Designing a minibinder against SAP18

The target is histone deacetylase complex subunit SAP18.

Target sequence: MQTCPLLLRVFTTNNGRHHRMDEFARGNVPSSELQIYTWMDATLKELTSLVKEVYPEARKKGTHFNFAIVFPDLKRPGYRVKEIGSTMSGRKGTEDSMTLQSQKFQIGDYLDIAITPPNRAPPPSGRMRPY

Starting binder: DDAWILIFQEEERGGQRVLPAPIILRSDGEVALEAYVANEREAEEAIRAASRIARTPSQRRMLRIFARRLREFAAQ

Computed backbone of the complex, before any changes:
């Protein structure tokens, strides 16, 4: 555990789609914000568990969590999205131990989590989506 | 390890910001403290409760953040 806590600004959806990047324009953010103070080495599995403390319905086995970093575009005004990995309630996954730090999460970035209920297939992953 | 994690969900109700249940979690996922905070008295009670259970330097650092955020909320 490092000595400096990390503030995560976390946004979620419940339809398997990440927020549109224009929802982050000019100081705006989506309305579903969680502010999480954690440590730099938090894993996707640990982050999933934190989300489940806030949204108990996401504990249902088979719930899918797609994690993305939302970050400023250096070449134009606005934000971009980079999908980094996924987890599933009730199942071990190969990306469970992935950290935001390993994906170069930076101060000023947001974390967007697209949640898909277990009775619905998640959208195809692009790993980088404009919307 | 014995680090804390803090979760705040800020909501707006009737034009007023509320912080209905700030949470302190242990690194193993168990809840160390969940508080209801709607005013300054409840904020100070939650801070005092967290102070009684903080043991390590990392927990005390998170306690300072917890206290600052609750006091900021209560001052609005």
């Amino acid at each position: 555990m490092q000595t400096c806590p990390l503030l995560l600004r976390v946004f979620t959806t419940n339809n398997g789609r990440h927020h549109r990047m224009d929802e982050f324009a000019r100081g705006n953010v989506p309305s579903s914000e969680l502010q999480i103070y954690t440590w730099m080495d938090a894993t996707l599995k640990e982050l999933t568990s934190l989300v489940k403390e806030v949204y108990p319905e996401a504990r249902k086995k088979g719930t899918h969590f797609n994690f993305a970093i939302v970050f400023p575009d250096l070449k134009r005004p606005g934000y971009r999205v980079k999908e980094i990995g996924s987890t599933m309630s009730g199942r071990k996954g190969t990306e469970d131990s992935m950290t935001l730090q390993s994906q170069k999460f930076q101060i000023g970035d947001y974390l967007d989590i697209a949640i898909t209920p277990p009775n619905r297939a998640p959208p195809p992953s692009g790993r980088m989506r404009p919307y | 390890d014995d680090a804390w994690i803090l979760i705040f969900q800020e909501e707006e109700r009737g034009g007023q910001r509320v912080l209905p249940a700030p949470i302190i979690l242990r690194s193993d996922g168990e809840v160390a403290l969940e508080a209801y905070v709607a005013n300054e008295r409840e904020a100070e009670e939650a801070i005092r409760a967290a102070s009684r259970i903080a043991r390590t330097p990392s927990q005390r650092r998170m306690l300072r953040i917890f206290a600052r955020r609750l006091r900021e909320f209560a001052a609005q």

All structures and outcomes here come from computation, and none has been measured in an experiment.

What does D1W+R61M do to the starting design, where binder Asp1 only grazes target Met1, while the binder's helical Arg61 hydrogen-bonds to the target's Thr3 backbone and rests against Pro5? Predicted binding is far weaker, and the model cannot place the binder reliably. Methionine cannot make arginine's hydrogen bond, but either substitution could be responsible. The starting design remains the incumbent, the best so far.

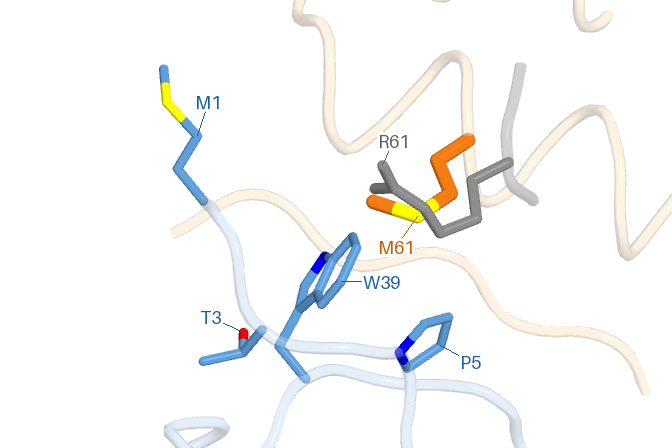
R61M beside target Met1, Thr3, Pro5 and Trp39, with the old side chain gray, the new one orange and target residues blue. Dashes in these pictures mark polar contacts in a single prediction; only those that persist from model to model count as bonds in the text.

Leu6, in the binder's first strand, pairs backbone to backbone with target Tyr37 and also lies against it, so how does L6F fare? By the model, this variant is much less likely to bind. No dependable arrangement emerges. Phenylalanine is still hydrophobic, but its ring may be too bulky to let the strands pair.

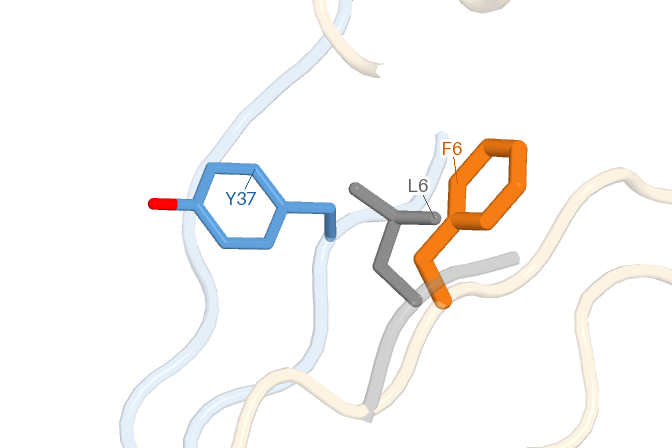
L6F next to target Tyr37.

What about L6E+L25I, which changes that same neighbor of target Tyr37 along with binder Leu25, a strand residue touching target Glu53? Predicted binding falls sharply, leaving the complex uncertain. A charge may be poorly tolerated where leucine covered the tyrosine, although the two substitutions are not tested separately.

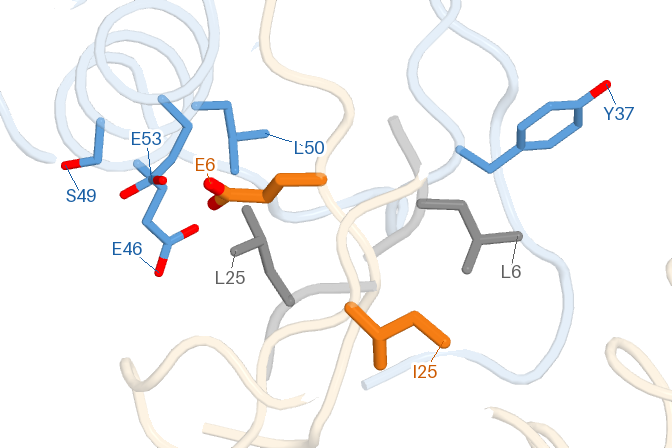
L6E+L25I laid onto the earlier design's pose, with target Tyr37, Glu46, Ser49, Leu50 and Glu53.

In the binder's second helix, Arg61 meets target Thr3 and Pro5, while Arg69 hydrogen-bonds to target Gln35 and Tyr37 and leans on the latter. What follows from R61Q+R69V? The model finds this variant far more likely to bind, and it becomes the incumbent. Gln61 still touches target Pro5 and Val69 touches target Tyr37, but the arginines' hydrogen bonds are gone. Smaller, uncharged residues may suit these two rings better, though this comparison cannot divide the credit.

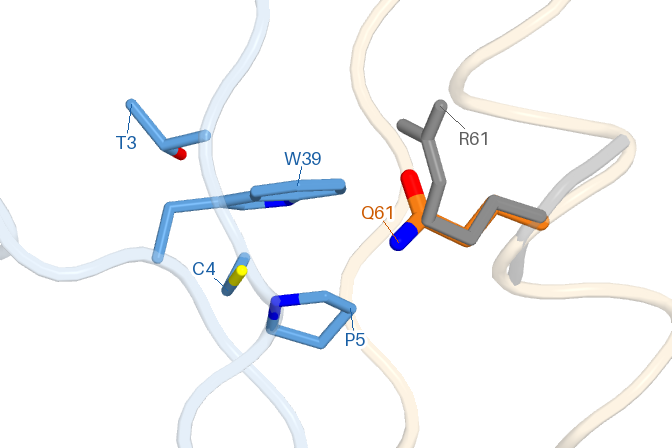
R61Q with target Thr3, Cys4, Pro5 and Trp39.

With both substitutions carried forward, what happens when L6K replaces the binder leucine lying against target Tyr37? Binding is predicted to be much weaker, with no trustworthy placement. An aromatic ring and both charges have now fared poorly here, glutamate as part of a pair, which suggests a need for leucine's size and nonpolar character.

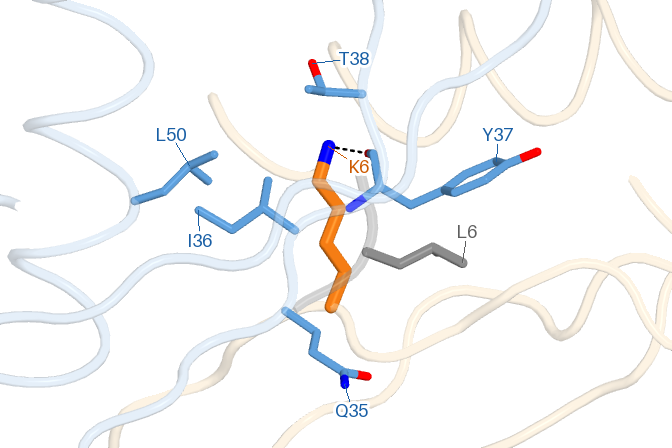
L6K with target Gln35, Ile36, Tyr37, Thr38 and Leu50.

Binder Ile7 nestles among target Ile36, Leu50 and Val54, whereas Glu10, in a binder loop, makes no lasting contact. Where does I7N+E10Y lead? It leads to far weaker predicted binding and an unresolved complex. Polar asparagine in a hydrophobic patch is a plausible cause, but Tyr10 may also contribute.

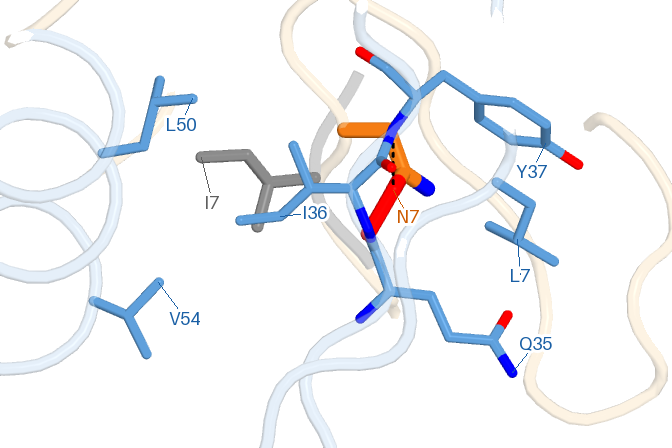
I7N with target Leu7, Gln35, Ile36, Tyr37, Leu50 and Val54.

How does E10D do alone, shortening that same loop glutamate by one carbon? The variant is much less likely to bind, by the model, which settles on no clear arrangement. The contacts do not explain this. It does warn against blaming the previous result entirely on binder Asn7.

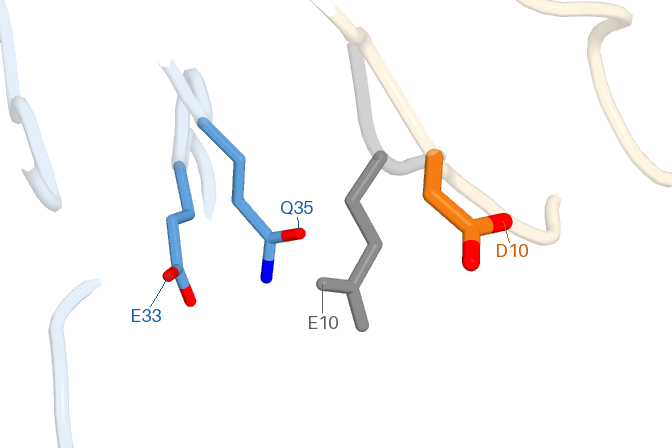
E10D near target Glu33 and Gln35.

On the binder's helix, Met62 reaches target Pro5, Tyr37, Thr38 and Trp39, while Arg68 just brushes Tyr37. What comes of M62V+R68Y? Modelled binding weakens greatly, and the binder's position becomes uncertain. Short, branched valine probably cannot span the surface that methionine covers, and it is less suited to helices, but the effect of Tyr68 cannot be separated out.

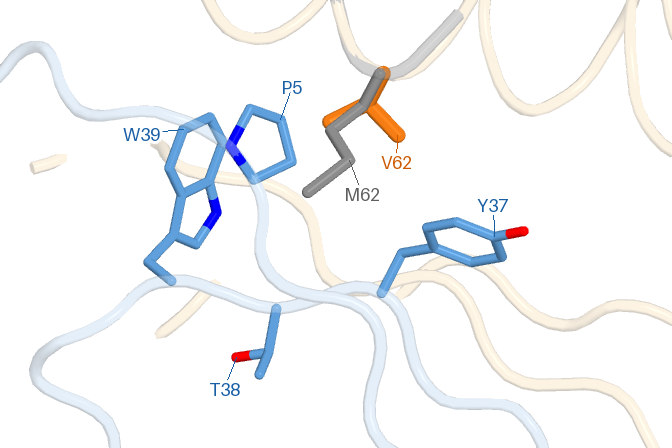
M62V laid onto the earlier design's pose, with target Pro5, Tyr37, Thr38 and Trp39.

What if Q61E puts a negative charge where binder Gln61 rests on target Pro5? Predicted binding is essentially unchanged, and the incumbent keeps glutamine. Glu61 touches the same proline. Since the two side chains are nearly identical in shape, fit may matter more here than neutrality.

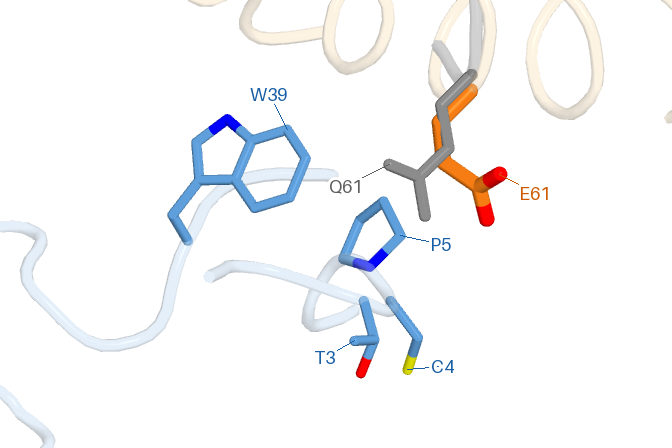
Q61E with target Thr3, Cys4, Pro5 and Trp39.

And V31K+Q61N, which shortens that glutamine on target Pro5 and replaces binder Val31, a loop residue skimming target Glu53? This pair is far less likely to bind in the model, and its contacts cannot be assigned reliably. Asparagine may fall short of the proline, or lysine may disturb the binder's loop.

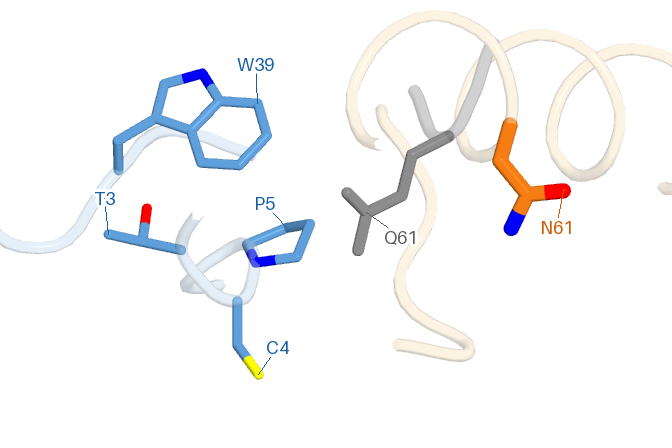
Q61N laid onto the earlier design's pose, with target Thr3, Cys4, Pro5 and Trp39.

What does Q61R show, restoring arginine in place of the glutamine against target Pro5 while binder Val69 stays? Predicted binding is weaker. Arg61 touches the proline but does not recover its original hydrogen bond to target Thr3. This isolates a benefit of glutamine alongside Val69, perhaps because arginine is too long or its positive charge is unwelcome.

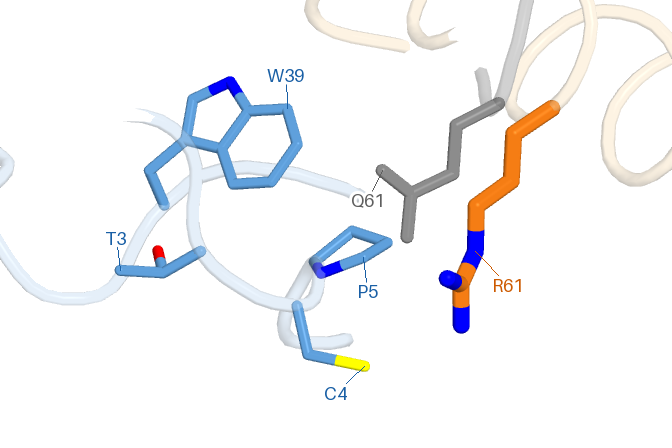
Q61R with target Thr3, Cys4, Pro5 and Trp39.

A helical turn away, binder Ser58 sits against target Trp39, so what is the effect of S58R? By the model, binding becomes less likely. Arg58 keeps the tryptophan contact, binder Leu25 gains target Leu50, and binder Gln61 adds a contact with target Trp39 and a hydrogen bond to the Thr3 backbone. These gains leave the decline unexplained, and show that added contacts need not improve a design.

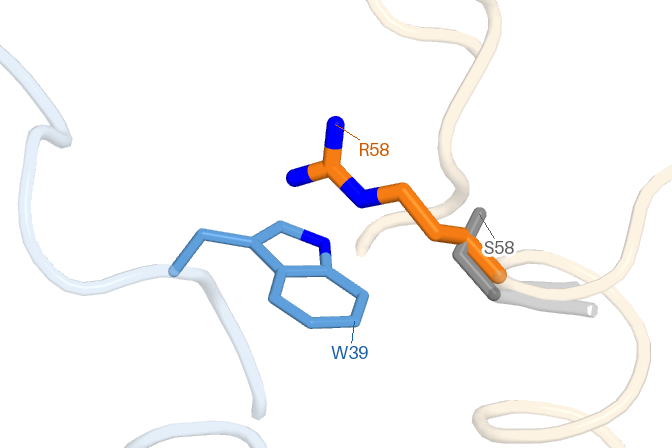
S58R beside target Trp39.

How does the design respond to Q61G, which removes the binder side chain resting on target Pro5? Predicted binding is much weaker. Gly61 has no persistent contact with the target. Losing the proline contact probably hurts, and glycine's flexibility may also loosen the helix.

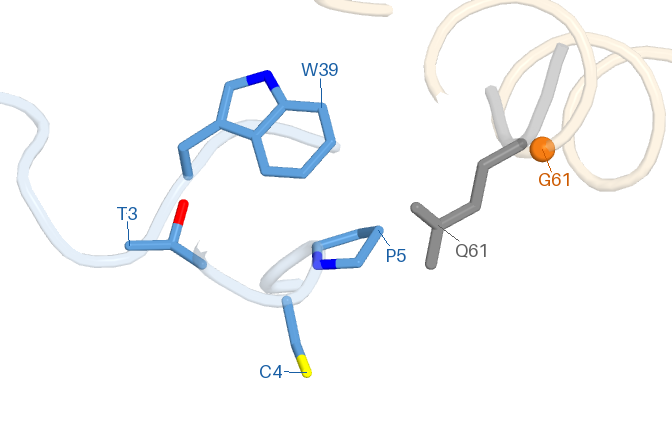
Q61G with target Thr3, Cys4, Pro5 and Trp39.

Back on the binder's first strand, what happens when I7V trims the isoleucine touching target Ile36, Leu50 and Val54? The model rates this variant less likely to bind. Val7 retains the first two partners but loses Val54, while binder Leu25 picks up target Leu50. Isoleucine's extra carbon apparently helps fill the space between the target's strand and helix.

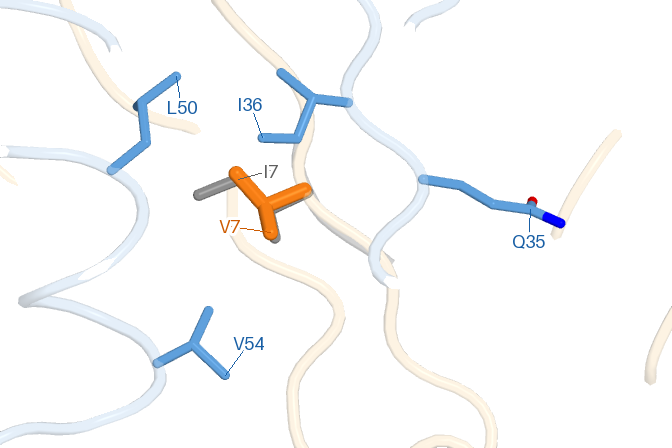
I7V with target Gln35, Ile36, Leu50 and Val54.

Binder Trp4 makes a backbone hydrogen bond to target Trp39, which binder Ser58 also touches. What does W4I+S58V bring? It brings a steep drop in predicted binding, without a credible model of the complex. Isoleucine could in principle make the same backbone bond, so altered strand shape or crowding by valine may be involved, but neither substitution is isolated.

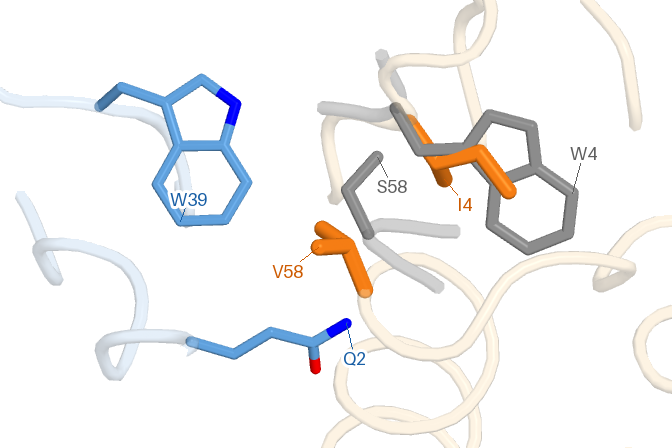
W4I+S58V with target Gln2 and Trp39.

What should we expect from D28S, at a binder loop aspartate with no sustained target contact? Predicted binding is stronger, and this variant becomes the incumbent. Ser28 makes no lasting contact either, but the interface shifts elsewhere. Binder Gln9 gains a hydrogen bond to the target's Ser32 backbone, binder Ile24 meets target Leu50, and binder Arg26 meets target Trp39, while binder Leu25 leaves target Glu53. Removing the charge may let the loop settle differently, freeing nearby Arg26.

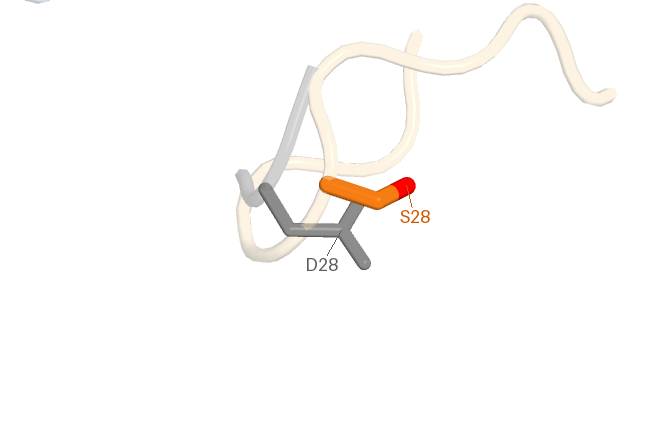
D28S, with no target residue close enough to be drawn.

Binder Ala3 touches target Trp39, and binder Phe8 pairs its backbone with target Gln35 while lying against Tyr37. How does A3I+F8I compare with the new incumbent? It is far less likely to bind, by the model, and has no well-defined placement. Losing the aromatic ring or adding bulk at position 3 could each account for that.

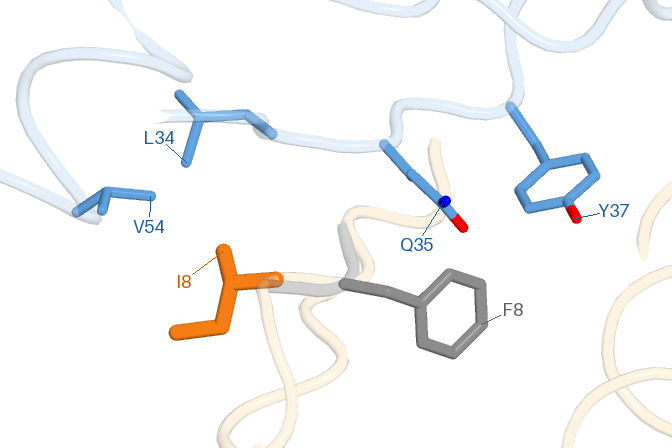
F8I with target Leu34, Gln35, Tyr37 and Val54.

The best design overall is therefore D28S+R61Q+R69V, with far stronger predicted binding than the start.

Final binder: DDAWILIFQEEERGGQRVLPAPIILRSSGEVALEAYVANEREAEEAIRAASRIARTPSQRQMLRIFARVLREFAAQ

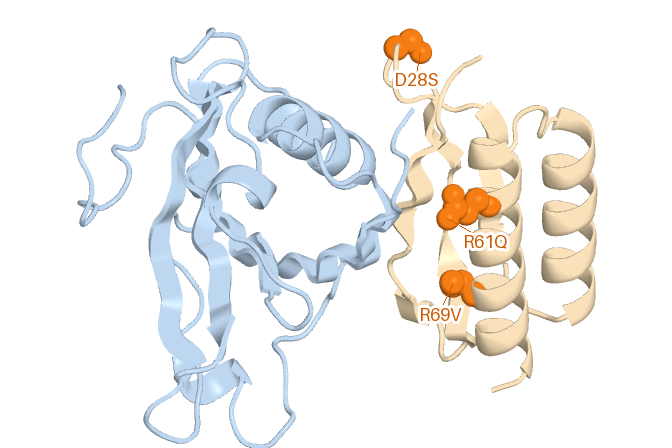
The whole final complex, with the target pale blue, the binder pale orange and side chains that differ from the start as orange spheres.

What, then, does SAP18 want from a binder? The predictions favor a strand whose backbone, at positions 4, 6 and 8, bonds to target Trp39, Tyr37 and Gln35. Along it, they favor leucine at 6 against target Tyr37 and isoleucine at 7 reaching target Ile36, Leu50 and Val54. Binder Ile5 adds contact with target Thr38 and Leu50 but is untested, and the case for keeping Ala3, Trp4 and Phe8 rests on paired substitutions.

On the binder's helix, the predictions favor serine over arginine at 58, and glutamine or similarly shaped glutamate at 61 against target Pro5. Nonpolar Met62, Ile65 and Val69 cover the surface around target Tyr37, though none is tested alone. In the final binder's loops, Gln9 hydrogen-bonds to target Ser32 and Tyr55, and Arg26 forms salt bridges with target Asp41 and Glu46. Serine at 28 and glutamate at 10 are both preferred to aspartate, despite making no lasting target contact.

The changes to avoid in the binder, by these predictions, are charge or aromatic bulk at 6, a shorter or probably a polar side chain at 7, arginine at 58 or 61, and glycine at 61.